Tuning a nanobody against a RelE/ParE family toxin

The target is a RelE/ParE family toxin from a type II toxin-antitoxin system of a Microbacteriaceae bacterium. The site spans several strands, a neighboring helical surface and a loop carrying a tryptophan.

Target sequence: MLDSPEWTLEWSLKADRQIRKLDKSVVQRVLRKLEWLKQNPNPRELLTELKDNWAGCYRLRIQEYRVILEILEGTHTLLVLEVGHRKDIYSDQ

Starting nanobody (VHH): QVQLVESGGGLVQAGGSLRLSCAASGSISNLNFKGWYRQAPGKQREVVATSIILFLYDYADSVKGRFTISRDNDKNTVDLQMNNLKPEDTADYYCRARLEVGARNYYDYWGQGTQVTVSS

Here is the predicted structure of the unmutated complex.
Amino acid sequence: MLDSPEWTLEWSLKADRQIRKLDKSVVQRVLRKLEWLKQNPNPRELLTELKDNWAGCYRLRIQEYRVILEILEGTHTLLVLEVGHRKDIYSDQ
Amino acid sequence: QVQLVESGGGLVQAGGSLRLSCAASGSISNLNFKGWYRQAPGKQREVVATSIILFLYDYADSVKGRFTISRDNDKNTVDLQMNNLKPEDTADYYCRARLEVGARNYYDYWGQGTQVTVSS
């Protein structure tokens, strides 16, 4: 049986700084959702493609929080670019 | 340009300890340390420890409980403390980092390696 390999999850410096500001319970929810995402062979189907300034990136929604991702097909990598409350993740922050 | 330089390798008897350091030369403000890797003679390079988030690291099962990554802010290095060393830990050890120069501009760098030999 051929299975797709699990996606590799990597974090940008900005995303690392952002998640350190979140409560532990929120961090755990985000990490669980990302673990679920990386185990899916077609993670794009579970994400919202962004437009305009974020064209080519994707959003994962976790209640009032958002994760912004890039999908790097060549290295089978999900790169977390930003994470935070929806009010904080938009460019006016 | 960024260069990564590992140091601290050497010959040690089983049960001993070593501390490896990974230092970067060049522009380091946007340098994202990703992990330590090793390659034994005749084998493929394998993960020793990788960065996940919040200075949290995921360790290979074979080193868990014995190896610890820490950041030394005084020396501006990322270190690998290796305790209770075993002959099977013998390998060249490499650090990896990603330079993040823009929203979507990323460059991976590898060090040249430092040799660890653990004698029985």

Numbering is sequential along each chain, with no antibody scheme. All structures and outcomes here come from computation, and none was measured in an assay.

At the start, binder Asn32 and Lys34 in CDR1 and Arg98 in CDR3 hydrogen-bond to the backbone of target Trp11, while binder Arg96 and Arg98 form salt bridges with target Glu10. CDR2 lies against the helical surface, and CDR3 reaches the loop. Each round makes two swaps in the current lead, so their individual effects are hard to separate.

Round 1 swaps binder Leu54 to Asn and Arg104 to Gly, and predicted affinity falls sharply. Leu54 had rested against target Arg20, while Arg104 bonded to the backbone of target Ala55, touched Cys57 and paired with Glu70. The variant has no reliable pose, but losing arginine's reach and charge is a plausible cost.

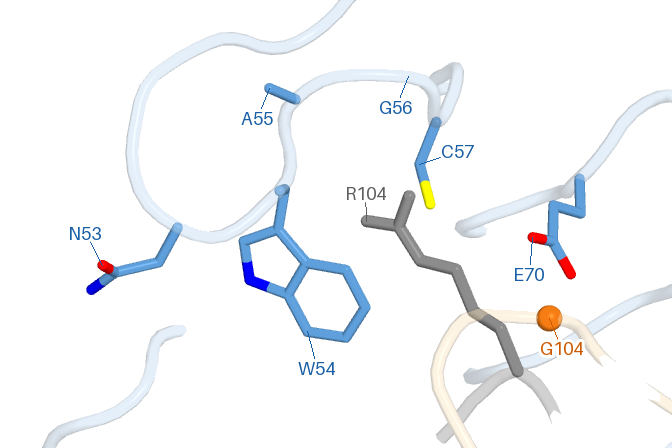
Binder Arg104 to Gly, overlaid on the earlier pose, with the old side chain gray, the new residue orange, and target Asn53 through Cys57 and Glu70 blue. These views use one predicted model apiece and draw its polar contacts as dashes; the description keeps to bonds found in a majority of the models.

Round 2, binder Asn32 to Phe with Tyr106 to Leu, is strongly disfavored by the calculation. Phenylalanine's side chain cannot replace the hydrogen bond to target Trp11, and leucine removes the ring that lay against target Leu79. Either could matter, since the variant cannot be placed with confidence.

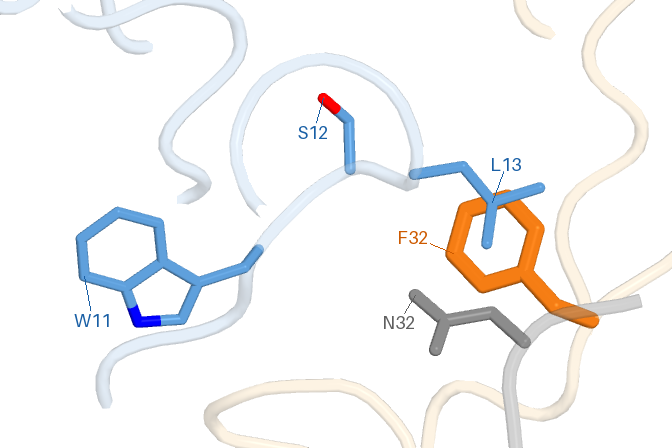
Binder Asn32 to Phe beside target Trp11, Ser12 and Leu13.

In round 3, binder Leu54 to Glu and Arg98 to Leu make the modelled interaction much weaker. The new pose is uncertain, but leucine can supply neither Arg98's salt bridge to target Glu10 nor its bond to Trp11. Glutamate may also sit poorly near target Asp16.

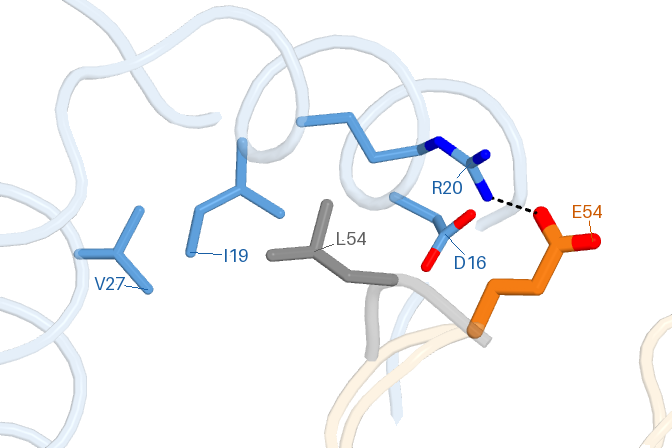
Binder Leu54 to Glu with target Asp16, Ile19, Arg20 and Val27.

Round 4 pairs binder Asn32 to Ser with Ile52 to Val and underperforms in silico. Ile52 only grazed target Trp11, whereas Asn32 bonded to its backbone. Serine may be too short for that bond, though there is no dependable pose to check.

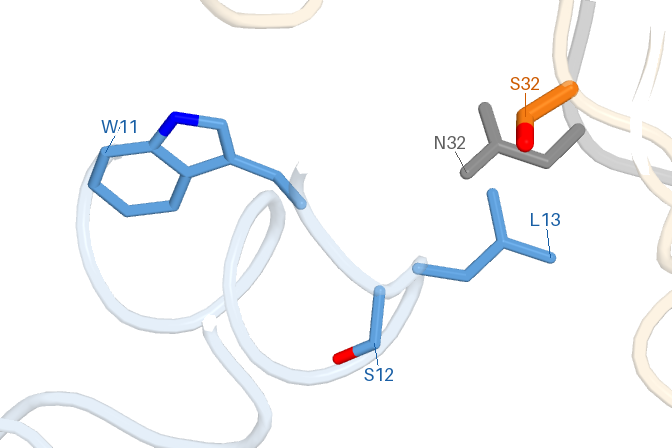
Binder Asn32 to Ser beside target Trp11, Ser12 and Leu13.

Round 5, binder Ser29 to Asp and Leu54 to Pro, is expected to give a weaker binder. Ser29 only brushed target Leu13, but the Leu54 backbone bonded to target Asp16. Proline lacks an amide hydrogen and restricts the backbone, which could disturb that bond; the new geometry is unresolved.

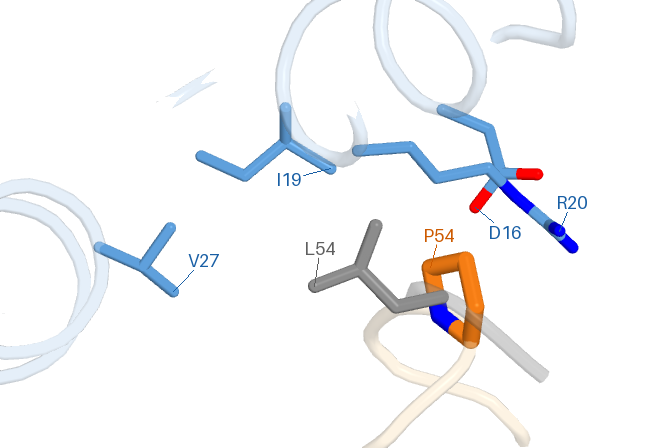
Binder Leu54 to Pro with target Asp16, Ile19, Arg20 and Val27.

Round 6 swaps binder Ile53 to Leu and Tyr106 to Arg, leaving predicted affinity about level. Leu53 keeps target Trp11 and Ile19 but loses Leu31, while Arg106 stays against target Leu79 and adds a salt bridge to Glu70. The changes may cancel or may both be minor. The starting design remains the current lead.

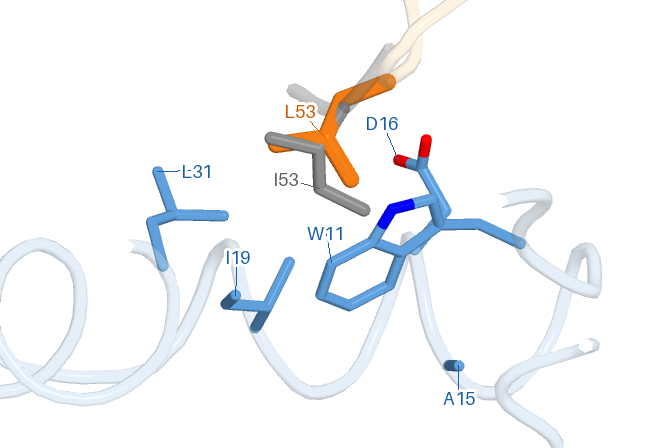
Binder Ile53 to Leu among target Trp11, Ile19 and Leu31.

Round 7 swaps binder Asn30 to Val and Arg104 to Val, and underperforms by a wide margin in silico. No trustworthy pose emerges. Asn30 had little contact with target Leu13, so the likelier cost is losing Arg104's links to the target loop and Glu70.

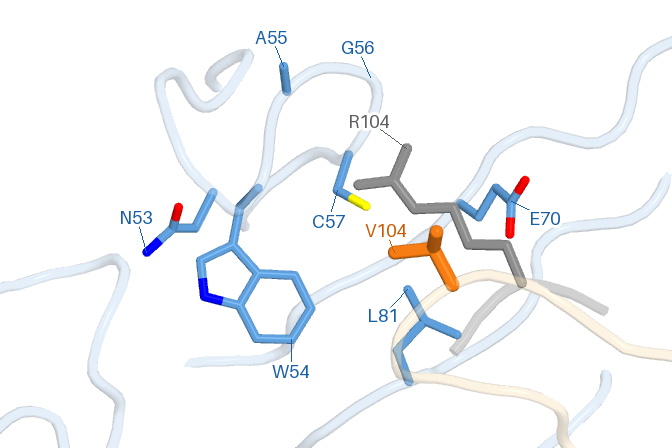
Binder Arg104 to Val with target Asn53 through Cys57, Glu70 and Leu81.

Round 8, binder Leu54 to Phe and Phe55 to Asp, is favored by the calculation. Phe54 keeps the backbone bond to target Asp16 and packs against Ile19 as well as Arg20, suggesting that a broad ring covers this helix better. Asp55 only skims target Arg20, where Phe55 had packed, although its negative charge may suit that neighbor. Both swaps carry forward.

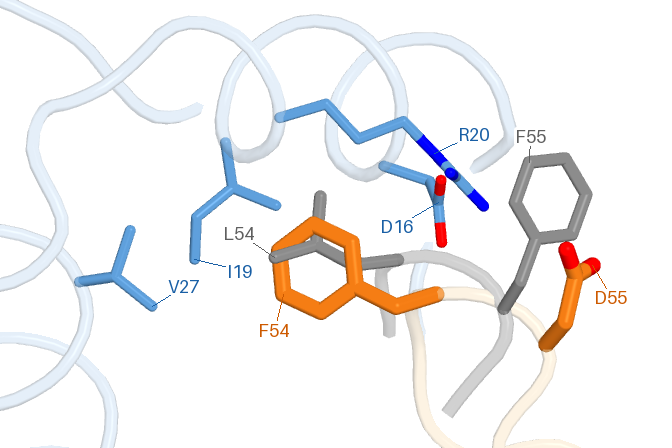
Binder Leu54 to Phe and Phe55 to Asp with target Asp16, Ile19, Arg20 and Val27.

Round 9 tries binder Ile53 to Leu with Ala103 to Pro, and the modelled interaction is essentially unchanged. Leu53 keeps target Trp11 and trades Leu31 for Asp16 and Ile19. Pro103 gives up alanine's faint contacts with target Trp54 and Leu81, and binder Arg104 stops packing against that tryptophan. Neither swap is kept.

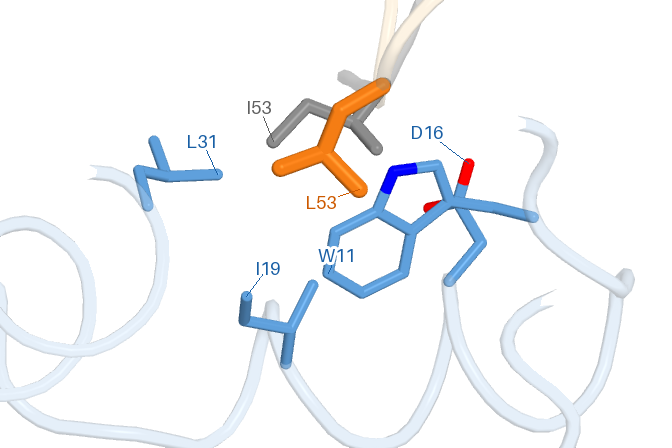
Binder Ile53 to Leu among target Trp11, Asp16, Ile19 and Leu31.

With binder Leu31 to Met and Ala103 to Val in round 10, predicted affinity rises. Met31, like the leucine, only grazes target Leu13. Val103 packs against target Trp54, which alanine hardly reached, so a little extra hydrophobic bulk is the likelier explanation, though it is not tested alone. Both swaps join the current lead.

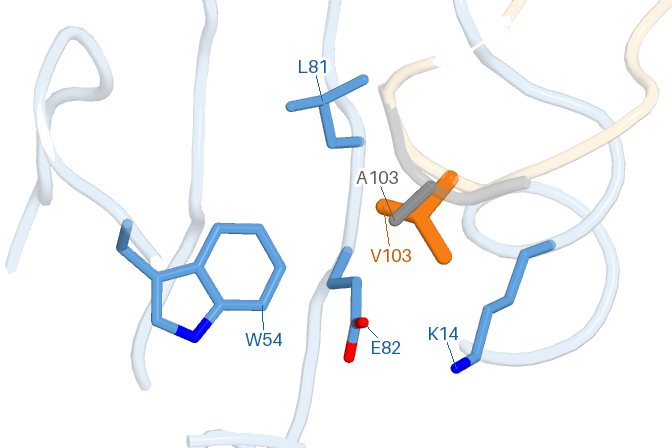
Binder Ala103 to Val with target Lys14, Trp54, Leu81 and Glu82.

Round 11, binder Ile53 to Leu and Val103 to Tyr, is expected to give a much weaker binder. Leu53 again loses target Leu31, Tyr103 still meets target Trp54, and binder Arg104 gains contact with target Gly56. These contacts do not explain so large a drop. Since Leu53 was tolerated in earlier pairings, tyrosine's bulk is the stronger suspect.

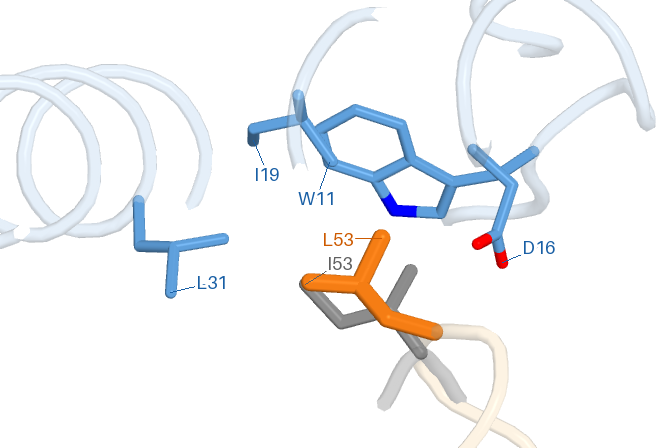
Binder Ile53 to Leu beside target Trp11, Asp16, Ile19 and Leu31.

Round 12 swaps binder Phe54 to Trp and Tyr106 to Asn, and is heavily disfavored by the calculation. The tryptophan meets target Ile19, Arg20 and Val27, just as phenylalanine does in the current lead. Asn106, however, loses tyrosine's hydrogen bond and packing with target Glu70 and scarcely reaches Leu79, suggesting it is too short.

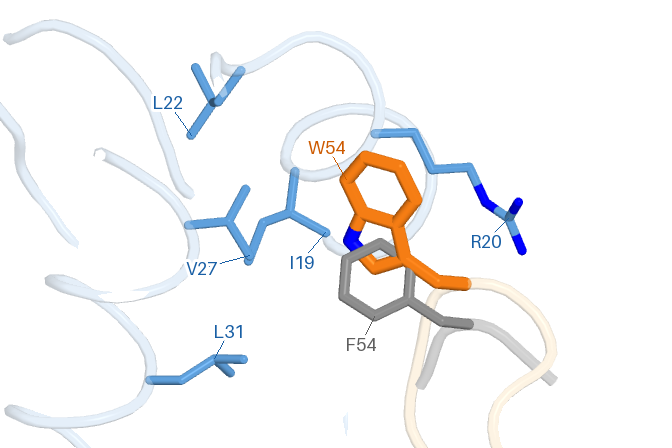
Binder Phe54 to Trp with target Ile19, Arg20, Leu22, Val27 and Leu31.

Round 13, binder Asp58 to Lys and Asn105 to Asp, outperforms the current lead in silico. Neither position touches the target consistently before or after, so contacts do not explain the gain. An effect on loop shape or charge distribution is possible. Both swaps are kept.

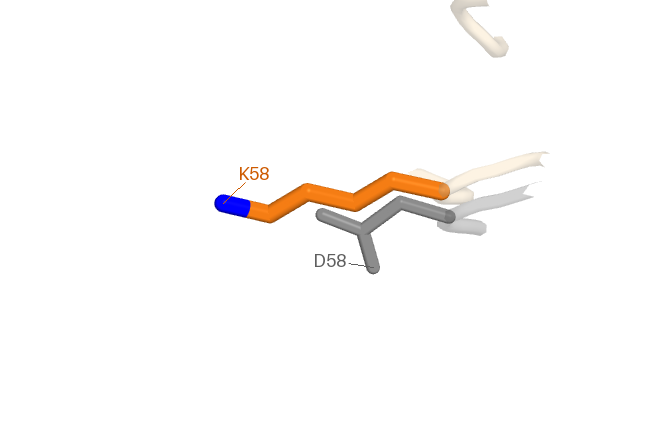
Binder Asp58 to Lys, with no target residue near enough to draw.

In round 14, binder Ile52 to Val and Tyr57 to Phe leave predicted affinity about the same. Position 52 shifts a glancing contact from target Trp11 to Asp16, and position 57 stays off the interface, which fits conservative changes at the periphery. The current lead stands.

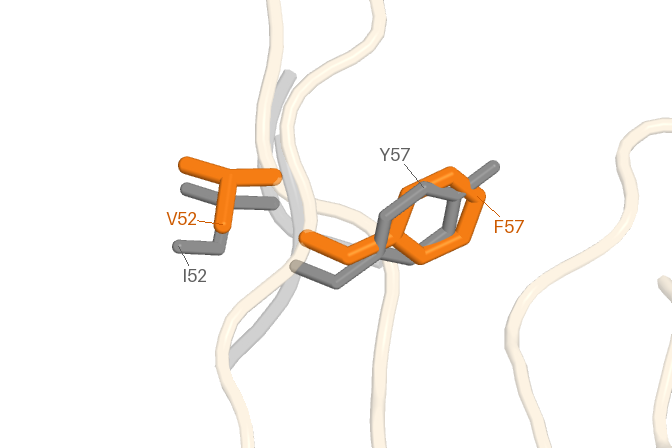
Binder Ile52 to Val and Tyr57 to Phe, with no target residue near enough to draw.

Round 15 swaps binder Asn32 to Leu and Arg104 to Ser, and the modelled interaction gets far weaker. Leucine cannot make Asn32's side-chain bond to target Trp11. Serine probably cannot match Arg104, which in the current lead bonds to the backbone of target Asn53 and Ala55 and lies against Trp54 and Cys57. The variant's own placement is uncertain.

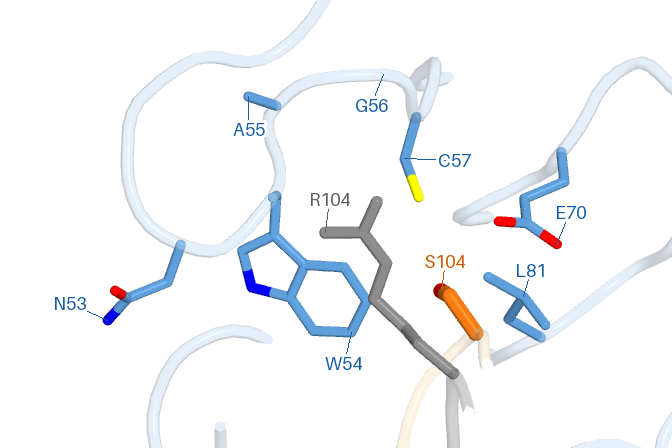
Binder Arg104 to Ser, overlaid on the earlier pose, with target Asn53 through Cys57, Glu70 and Leu81.

With binder Ser29 to Glu and Phe54 to Asn in round 16, predicted affinity falls. Glu29 loses a faint contact with target Leu13. Asn54 still packs against target Arg20 and adds a hydrogen bond to it, plus a backbone bond to Asp16. Exposed polar bonds compete with water and may be worth less than the ring's packing, although Glu29 could also contribute.

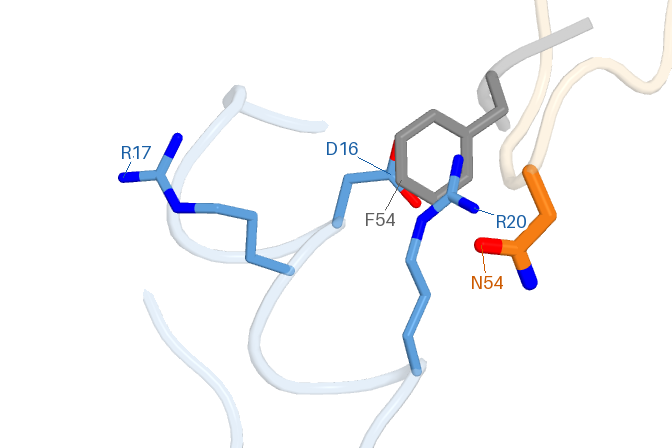
Binder Phe54 to Asn with target Asp16, Arg17 and Arg20.

The best design overall comes from round 13 and is expected to be a much stronger binder than the start. It carries Leu31 to Met, Leu54 to Phe, Phe55 to Asp, Asp58 to Lys, Ala103 to Val and Asn105 to Asp.

Final sequence: QVQLVESGGGLVQAGGSLRLSCAASGSISNMNFKGWYRQAPGKQREVVATSIIFDLYKYADSVKGRFTISRDNDKNTVDLQMNNLKPEDTADYYCRARLEVGVRDYYDYWGQGTQVTVSS

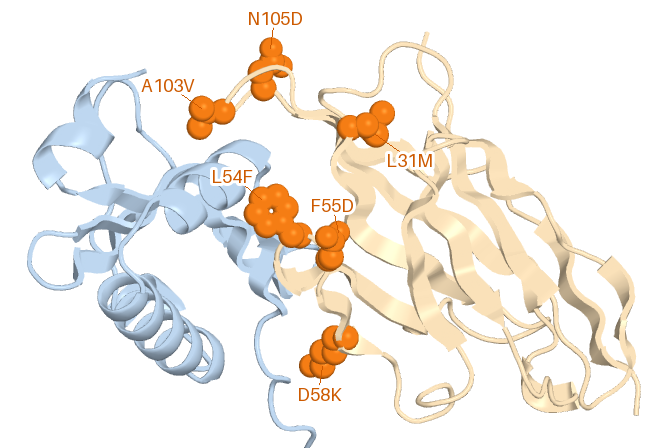
The final complex, with the target pale blue, the binder pale orange and side chains that differ from the start as orange spheres.

The predictions favor a polar core along target Glu10 through Leu13: binder Asn32, Lys34 and Glu100 bond to the backbone, while Arg96 and Arg98 pair with the glutamate. On the helical surface they favor an aliphatic residue at binder 53 against target Trp11, and phenylalanine at binder 54 against target Arg20, introduced together with binder Asp55. In CDR3 they favor a compact hydrophobe at 103 against target Trp54, arginine at 104 to reach the target loop's backbone, and a long side chain with a polar tip at 106, tyrosine or arginine, spanning target Leu79 and Glu70. Binder Lys58 and Asp105 are favored as a pair, for unclear reasons.

Bearing in mind that every swap had a partner, the predictions argue against replacing binder Asn32, Arg98 or Arg104, shortening 106, putting a large ring at 103, or placing asparagine, glutamate or proline at 54.